The target is a DUF4412 domain-containing protein from Mucilaginibacter.

Target sequence: MKHLFNLLMLLTATLACQAQKFKPALHLTKGNTYDMITSTSSAIQQTMNGQVNNINIAINGTTSFKVLNADDSLYYMEVNYKSLGMKMQMAGSNANFDSNKSDSTDIMSSILKGLVNKPFTAIITKSGKIKSVENAEKMISSVLDGFPQIQGAQKEQVKTQFLKSFGSEAIKTSLEMSTAVFPEKAVAKNEKWTIVNNIETTMTAKVSTVYQLTDVSPTSYIIHGDGAIVTDNATGYKQISGMPMQYNMKGTSTADIKADKVTGWITEAKIKQQISGTVNIKDNPQVPGGASFPMTVTNETITTDK

Starting minibinder: MALALAMFVIQNKQMKAAEKIVDKKLKKVVKGLKDGKKDDKKKLKKLKKEYKEFKKRPENMFNLFR

Modelled complex:
């Protein structure tokens, strides 16, 4: 009796010394809509023929995610870009573009208008990975319908290039960078996990982020991430609007994320990126001798749910 | 979507930068031809036509901004 009691006390003490585990994940409700309100600033510096060009881009928008259905592992979500705006500053000039503008001569606002209020389907895991993006064809067709001067075979070639920029793979990449932040296994406070995001758009890259559960409040999981960004530039040039281009870029990112403890929905996030390298054009008949442009990009994205 | 839009804008600027390189090379050829012979006007007209066709190539989605 006395030795059994001492053994039980030792086993209890051993269990009490184990770190508490948490599993941040999505716990969304069918029929509910969850908002992602995003503000991105990009500071781009490009050097061309010894001349430095600075471009500042601010992009804001609201994206809604409506849970159409859920099973044991997946959410089937209707995703809608509800609004998109862009401000651009360069060489002492400013331009404002808005998806709500009714000005067909404003090319960029017309593109933004074609992208909004064209819902598509995203199939999302409980950890926030995007399994697929479906039904995005209406959005791309709507953008091109804003440019009736493009017809026939030319329209099909332009459509192919727009799909590389705004198609299902580009959408998946963009959403996954924002949503795929949770561990596959339960983690203790300060425990780390790694997520690799593959970018396959007009450029091929990997973002490898080491996330850490830095705190757990009564209402929130607090997650920090440190990432590395690298392009896949092994011998490959991609055709971008008929130009053989290569991005040889590398960089870092940080992420500071607050997720609701009950739903897993991100209530607040700040993502910072610093990227540098070269943009290369292969020697070709249209650009004899090719070209190379040094480039730096500094990004900051702020996300809220309200 | 913000990264996609930013990349779209940046790529438009990179395409315009490539066109400026071609323009600069064409201007050097024009200057050399003006210092030369009468047959050089024919060559200049041909080079200008070839460059206009290059700019209008059907796969160039950035033609929307021209």
């Amino acid at each position: 009796m006395k030795h059994l009691f001492n053994l039980l006390m030792l086993l209890t003490a051993t269990l009490a010394c184990q770190a508490q585990k948490f599993k941040p994940a999505l716990h969304l409700t069918k029929g509910n809509t969850y908002d992602m309100i995003t503000s991105t600033s990009s500071a781009i510096q490009q050097t061309m023929n010894g001349q430095v060009n600075n471009i500042n881009i601010a992009i804001n928008g609201t994206t809604s995610f409506k849970v159409l259905n859920a099973d044991d592992s997946l959410y089937y979500m209707e995703v809608n870009y509800k609004s998109l705006g862009m401000k651009m500053q360069m060489a002492g000039s400013n331009a404002n573009f808005d998806s709500n503008k009714s000005d067909s001569t404003d090319i960029m606002s017309s593109i933004l208008k074609g992208l909004v209020n064209k819902p598509f389907t995203a199939i999302i895991t409980k950890s926030g990975k995007i399994k697929s993006v479906e039904n995005a064809e209406k959005m791309i067709s709507s953008v091109l319908d804003g440019f009736p001067q493009i017809q026939g075979a030319q329209k099909e070639q332009v459509k192919t290039q727009f799909l590389k920029s705004f198609g299902s793979e580009a959408i998946k990449t963009s959403l996954e960078m924002s949503t795929a932040v949770f561990p596959e296994k339960a983690v203790a406070k300060n425990e780390k996990w790694t997520i690799v995001n593959n970018i396959e758009t007009t450029m091929t890259a990997k973002v490898s982020t080491v996330y850490q559960l830095t705190d757990v409040s009564p209402t929130s999981y607090i997650i920090h991430g440190d990432g590395a960004i690298v392009t896949d530039n092994a011998t490959g040039y991609k055709q971008i609007s008929g130009m053989p281009m290569q991005y040889n870029m590398k960089g870092t990112s940080t992420a500071d994320i607050k997720a609701d403890k009950v739903t897993g929905w991100i209530t607040e996030a700040k993502i910072k990126q610093q990227i540098s390298g070269t943009v290369n054009i292969k020697d070709n008949p249209q650009v004899p001798g090719g070209a190379s442009f040094p480039m730096t990009v500094t990004n900051e994205t702020i996300t809220t749910d309200k | 979507m913000a990264l996609a839009l930013a990349m779209f804008v940046i790529q438009n600027k990179q395409m315009k930068a490539a066109e400026k390189i071609v323009d600069k090379k064409l201007k050097k050829v024009v200057k050399g031809l003006k210092d030369g012979k009468k047959d050089d006007k024919k060559k200049l007209k041909k080079l200008k036509k070839e460059y206009k066709e290059f700019k209008k190539r059907p796969e160039n989605m950035f033609n929307l901004f021209r």

All structures and changes in binding described here are computed predictions, not laboratory measurements.

The first candidate mutates the binder's Ala17 to Lys and Pro58 to Arg, and it is a poorer predicted binder than the start. Ala17, in helix 1, lies against the target's Met48 and Phe293, while Pro58, in helix 2, meets target Gln157. A charge may be unwelcome beside those nonpolar residues, but the candidate has no reliable pose in which to check this. The starting design remains the incumbent.

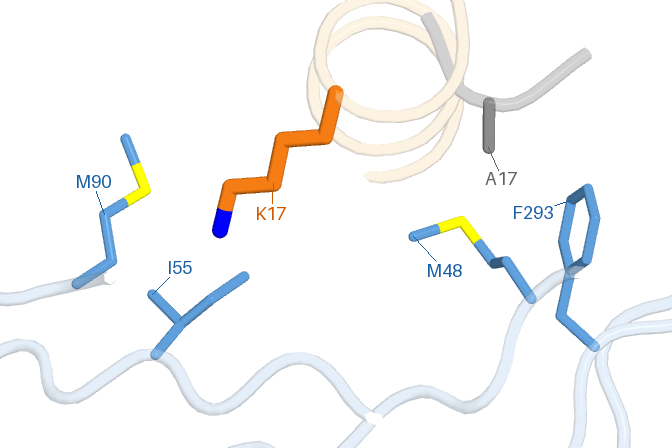
Ala17 (gray) to Lys (orange), overlaid on the earlier pose, with target Met48, Ile55, Met90 and Phe293 in blue. Only one of the repeated predictions is pictured each time, with dashes for its possible hydrogen bonds; the discussion ignores those that don't recur across predictions.

Ala18 to Glu, Ile21 to Ala and Phe65 to His together lower the predicted affinity. In the incumbent, Ala18 grazes a nonpolar patch that includes target Ile281 and Phe293, Ile21 rests on that same Phe293, and Phe65 meets target Ile107. The new contacts are uncertain, but each mutation makes a residue less hydrophobic where it faces a hydrophobic surface, a plausible shared cost.

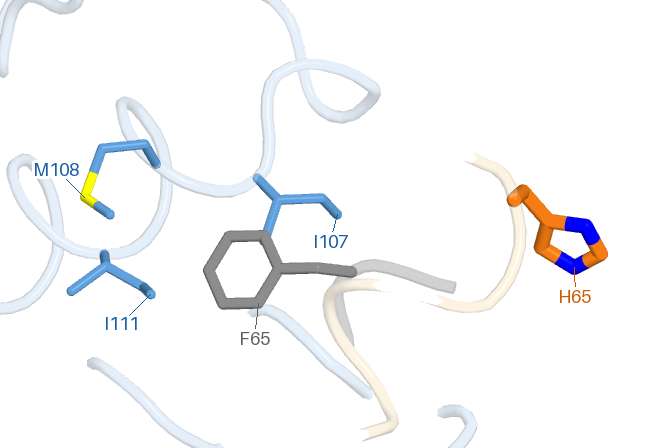
Phe65 to His, overlaid on the earlier pose, near target Ile107, Met108 and Ile111.

Leu5 to Ala with Glu59 to His is disfavored by the calculation. The binder's Leu5 sits among target Ile59, Leu112 and Phe166, and its Glu59 lies against the target loop at Ser241 and Gly242. Alanine probably leaves the hydrophobic site underfilled, although the candidate cannot be placed with confidence and either mutation could be responsible.

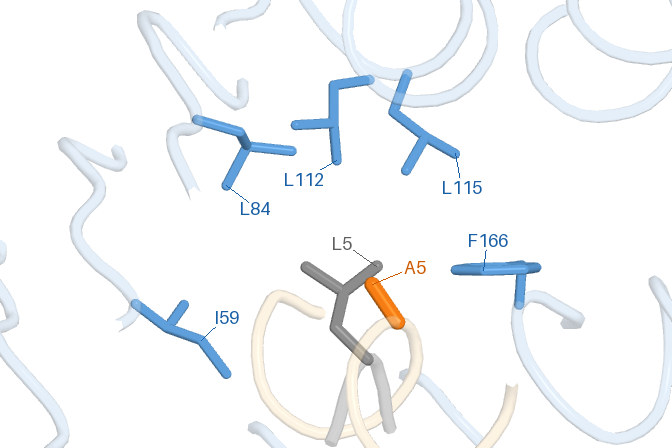
Leu5 to Ala among target Ile59, Leu112 and Phe166.

Ala4 to Glu with Val22 to Ala gives a predicted gain. Glu4 keeps alanine's contact with target Phe166, reaches Ala170 and hydrogen-bonds to Ser174, which loses its bond to the backbone of binder Met1. Farther along helix 1, Ala22 gives up valine's contact with target Val287, and binder Lys25 settles against target Pro288. A carboxylate suits a serine hydroxyl, so the new bond may help, but the two mutations are not tested apart. This candidate becomes the incumbent.

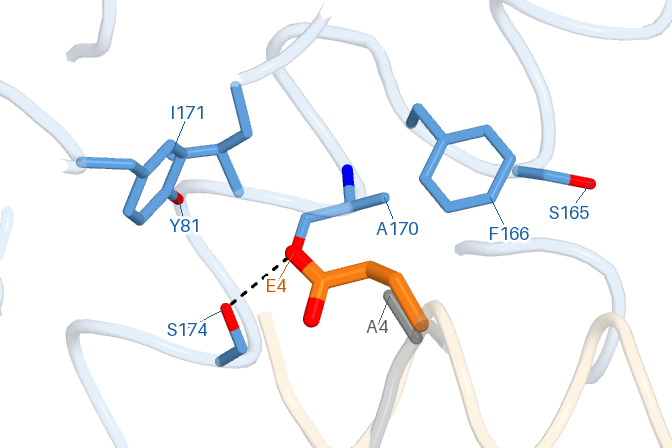
Ala4 to Glu beside target Phe166, Ala170 and Ser174.

Combining Glu4 to Thr, Leu5 to Tyr and Leu64 to Ile brings a large predicted loss. No dependable pose emerges, so any explanation rests on the old contacts. Threonine may be too short to reach target Ser174, and tyrosine too large and polar for the site that Leu5 fills. Isoleucine also reshapes a side chain that lay against target Phe147, Ile150 and Phe162.

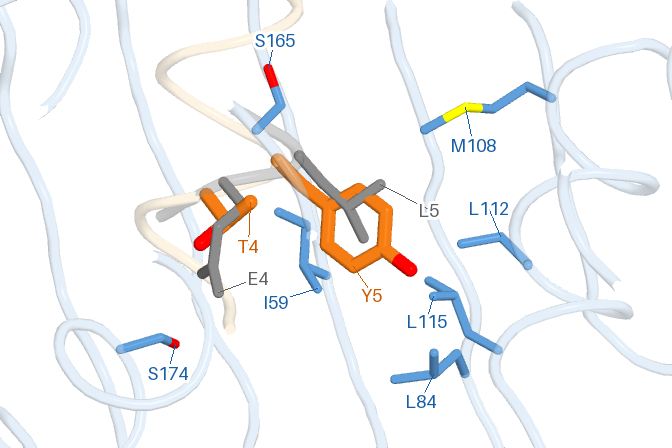
Leu5 to Tyr and Glu4 to Thr, with target Ile59, Leu112, Ser165 and Ser174.

Phe54 to Leu and Arg57 to Lys, both in helix 2, leave predicted affinity about the same. Leu54 keeps the contact with target Gln286 but loses Met243. Lys57 also lies against Gln286, giving up arginine's hydrogen bond to the backbone of target Ser241. These conservative mutations appear to trade contacts of similar worth, and the incumbent stays.

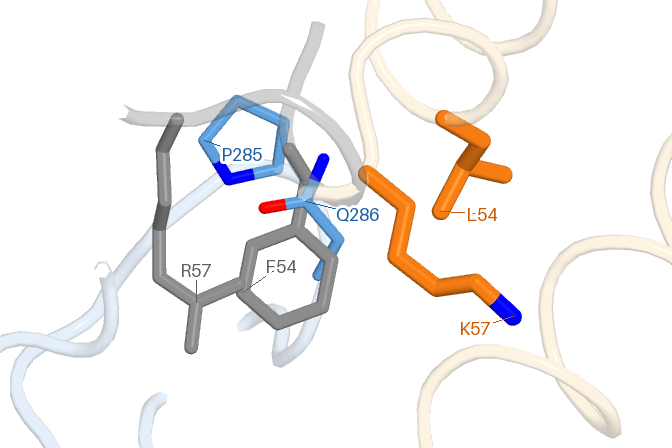
Phe54 to Leu and Arg57 to Lys near target Pro285 and Gln286, with the old binder overlaid on the new pose.

Lys13 to Ala with Ala17 to Gln is neither favored nor disfavored by the calculation. Shortening residue 13 removes its contact with target Met90, while Gln17 touches target Met48 and Phe293 just as alanine did. Either both positions are tolerant or the effects cancel. The pair is not carried forward.

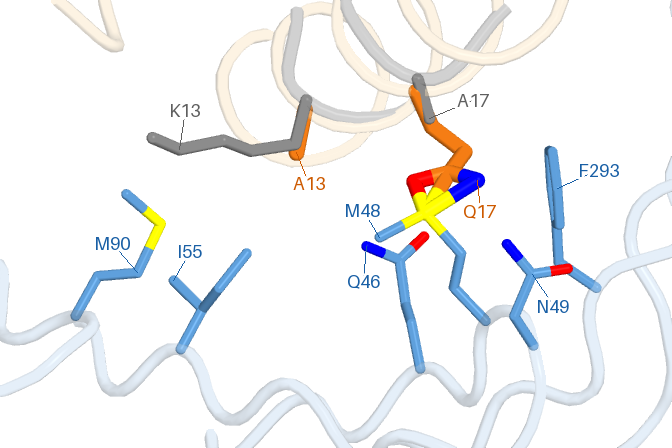
Ala17 to Gln and Lys13 to Ala, with target Met48, Ile55, Met90 and Phe293.

A candidate carrying Ala17 to Gln, Pro58 to Val and Arg66 to Gln is a better predicted binder. Gln17 holds target Met48 but not Phe293, Val58 loses proline's contacts with target Gln154 and Gln157, and residue 66 has no lasting partner before or after. These local contacts do not explain the gain. It may be indirect, since binder Gln11, Met15 and Ile21 gain contacts with target Thr202, Ser241 and Met48, respectively. All three mutations pass into the new incumbent.

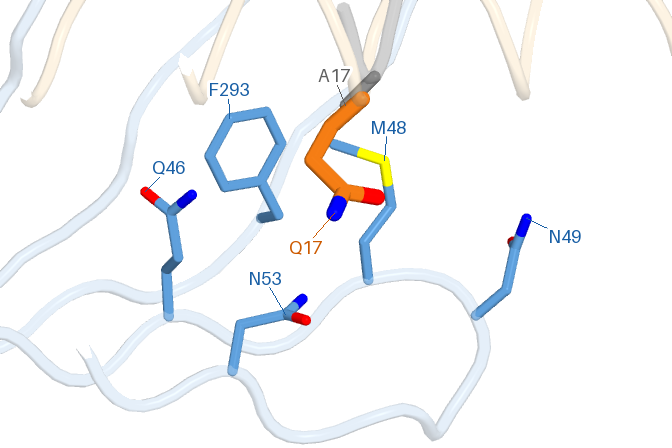
Ala17 to Gln near target Gln46, Met48 and Phe293.

Met1 to Gln, Phe8 to Leu and Lys13 to Glu produce no clear predicted change. Gln1 keeps target Tyr81 but loses Leu84 and Phe166. Leu8 retains the ring's partners, target Phe162 and Phe166, and adds Ser165. Glu13 still touches target Ile55 and adds Met90, suggesting that its carbon stem matters more than its charge. The incumbent is retained.

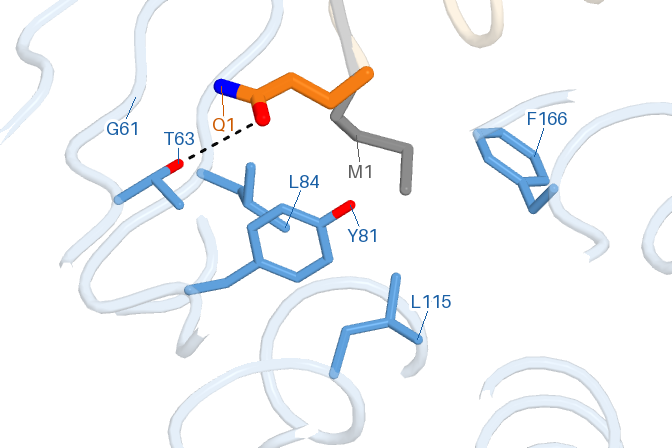
Met1 to Gln among target Tyr81, Leu84 and Phe166.

With the single mutation Met15 to Tyr, predicted affinity is much lower. Methionine nestles against target Ile240, Ser241, Met243 and Met245. Tyrosine gains a hydrogen bond to the Ser241 backbone but loses Ile240 and Met245, and binder Gln11 loses its bond to target Tyr247. A flexible nonpolar chain seems to fit this patch far better than a rigid ring, even one that adds a hydrogen bond.

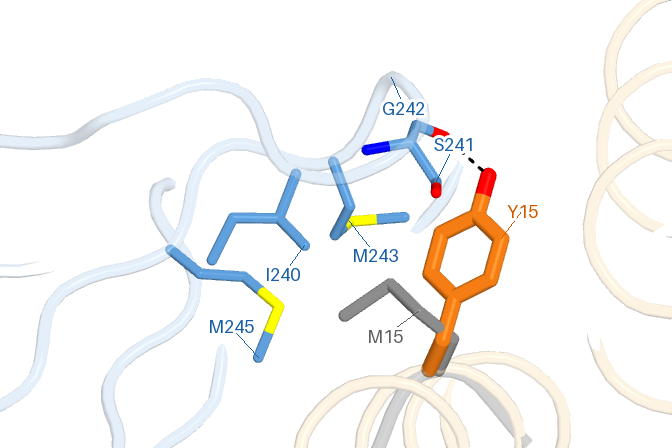
Met15 to Tyr against target Ile240, Ser241, Met243 and Met245.

Ala6 to Leu makes little difference to predicted binding. Alanine only brushes the target's strand residues Ser42, Ile57 and Ile59, whereas leucine packs against them. Meanwhile binder Ala2 leaves target Thr40, and binder Gln11 loses its bond to target Tyr247. Those losses may offset the added packing, and Ala6 stays.

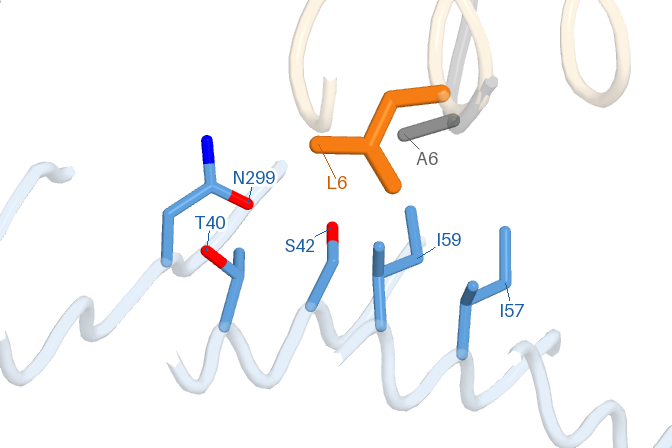
Ala6 to Leu beside target Ser42, Ile57 and Ile59.

The calculation disfavors Phe8 to Leu paired with Ala22 to Tyr. Leu8 still meets target Phe162 and Phe166, and Tyr22 extends from target Gln286 to Pro288. Elsewhere, binder Met7 and Met15 lose target Met203 and Ile240, respectively. Leu8 has already appeared in a neutral candidate, which casts some suspicion on the tyrosine, but the accompanying mutations there could have masked a cost.

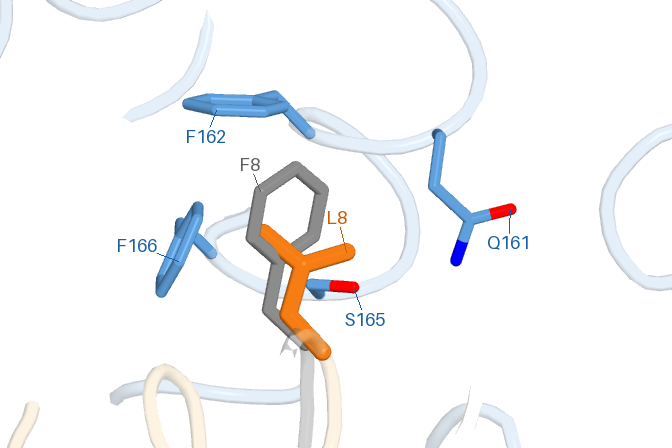
Phe8 to Leu with target Gln161, Phe162, Ser165 and Phe166.

Asn60 to Thr, in helix 2, is a predicted loss. Asn60 lies against target Gln154, bonds to it through the backbone, and also hydrogen-bonds to target Gln157. Threonine makes only a hydrogen bond to Gln154. The asparagine amide probably has the reach to engage both glutamines, which the short, branched threonine lacks.

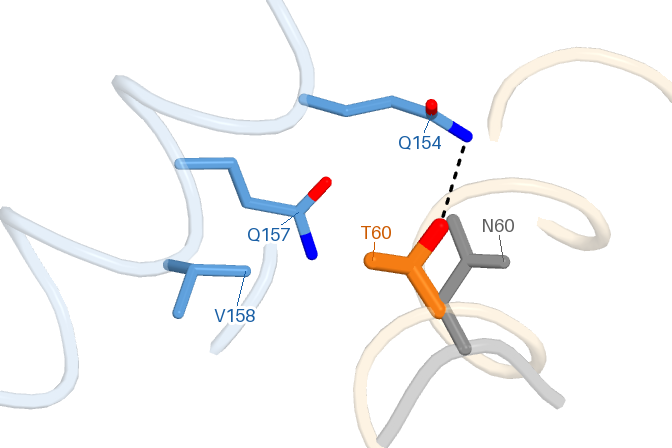
Asn60 to Thr beside target Gln154, Gln157 and Val158.

Leu5 to Pro with Arg57 to Phe yields a far poorer predicted binder, whose placement on the target is uncertain. Proline removes the leucine that fills the site at target Ile59, Leu112 and Phe166, and it may distort helix 1. Phenylalanine cannot reproduce arginine's side-chain hydrogen bond to the backbone of target Ser241. Either or both could account for the loss.

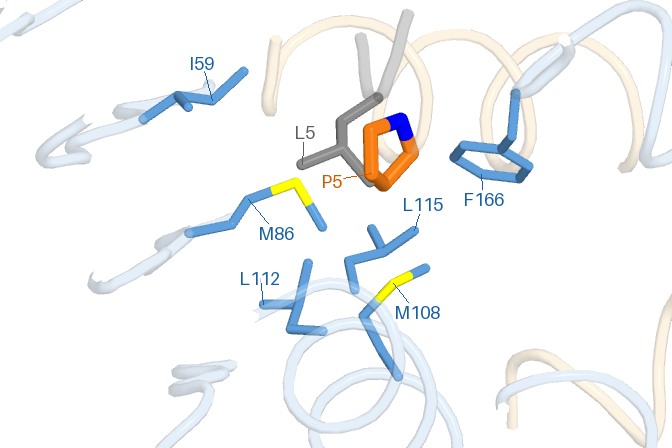
Leu5 to Pro among target Ile59, Leu112 and Phe166.

After Lys13 to Leu, Lys25 to Arg and Leu47 to Lys, predicted affinity is essentially unchanged. Leu13 keeps target Ile55 and adds Met90. Arg25 preserves lysine's bond to the backbone of target Pro288 and adds one to Gly290, but no longer packs against that loop. Lys47 gives up only a glancing contact with target Pro285. The exchanges appear to balance, and none is kept.

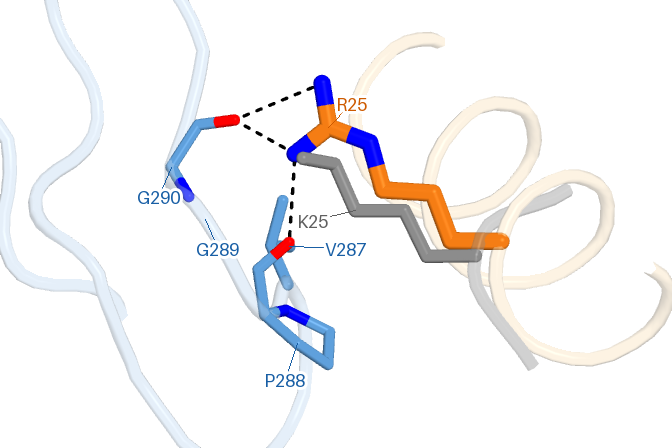
Lys25 to Arg beside target Val287, Pro288, Gly289 and Gly290.

Gln11 to Asp, on its own, is favored by the calculation. Aspartate keeps glutamine's hydrogen bonds to target Thr202 and Tyr247 while losing contact with Ile240. A short, charged acceptor may suit these hydroxyl-bearing residues better than a longer, neutral amide. Shifts elsewhere could also matter: binder Leu3 gains target Ser174 and Thr201, although binder Gln14 loses its own bond to Tyr247. This candidate takes over as the incumbent.

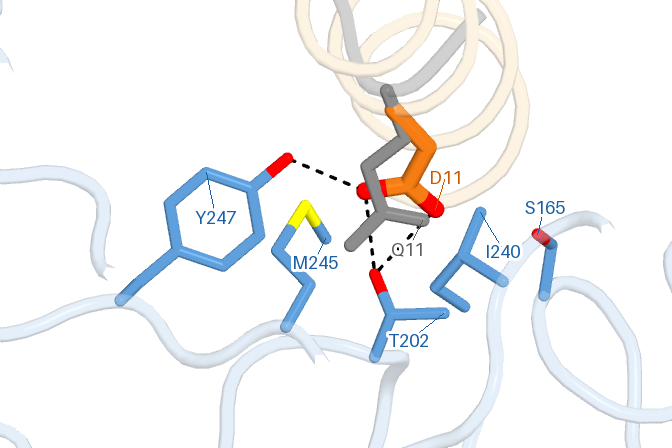
Gln11 to Asp with target Thr202, Ile240 and Tyr247.

Ala18 to Gly, Ile21 to Gln and Phe54 to Leu together lower predicted affinity sharply. In the incumbent, Ala18 rests on target Ile281, Ile21 on target Met48, Ala291 and Phe293, and Phe54 on target Met243. The candidate has no trustworthy pose. Since Leu54 was tolerated in an earlier combination, the likelier causes are a helix-loosening glycine and a polar glutamine facing a nonpolar surface, though neither is tested alone.

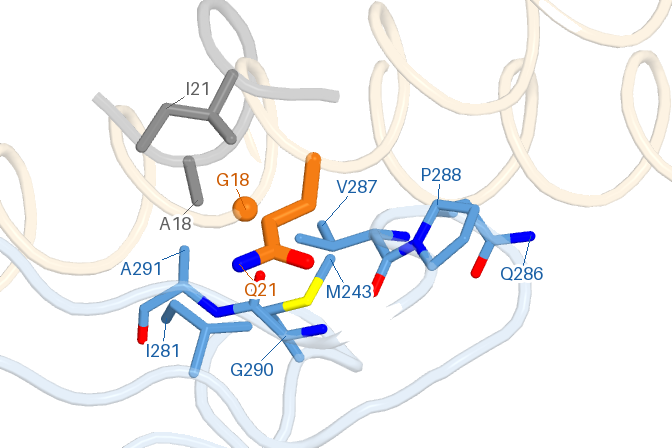
Ile21 to Gln and Ala18 to Gly, overlaid on the earlier pose, near target Met243, Ile281, Val287 and Ala291.

The best design overall carries Ala4 to Glu, Gln11 to Asp, Ala17 to Gln, Val22 to Ala, Pro58 to Val and Arg66 to Gln. It is a far better predicted binder than the start, and its interface is modelled with confidence.

Final sequence: MALELAMFVIDNKQMKQAEKIADKKLKKVVKGLKDGKKDDKKKLKKLKKEYKEFKKRVENMFNLFQ

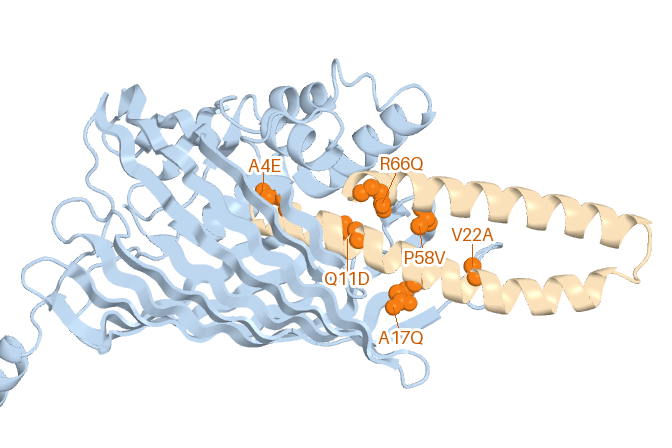
The whole final complex, with the target pale blue, the binder pale orange and the side chains that differ from the start as orange spheres.

Against this target, the predictions favor a hydrophobic face along helix 1. Binder Leu5 fills the site at target Ile59, Leu112 and Phe166, with binder Phe8 alongside. A flexible Met15 fits against target Ile240, Met243 and Met245, while a small Ala18 and an aliphatic Ile21 cover the surface around target Ile281 and Phe293. The evidence is most direct for Met15, because the others change only in combinations.

The favored polar residues are those with a hydrogen-bond partner in reach: Asp11 for target Thr202 and Tyr247, Asn60 for target Gln154 and Gln157 and, less certainly, Glu4 for target Ser174. Binder position 13 appears to accept varied side chains, position 6 takes Ala or Leu, and position 25 seems to take Lys or Arg.

The predictions argue against tyrosine at position 15 and threonine at 60. More tentatively, they disfavor replacing Leu5 with a tiny, bulky or helix-breaking residue, putting Glu or Gly at 18, and making Ile21 smaller or polar. An added contact is no guarantee of a predicted gain, so each one should be weighed against the contacts it displaces.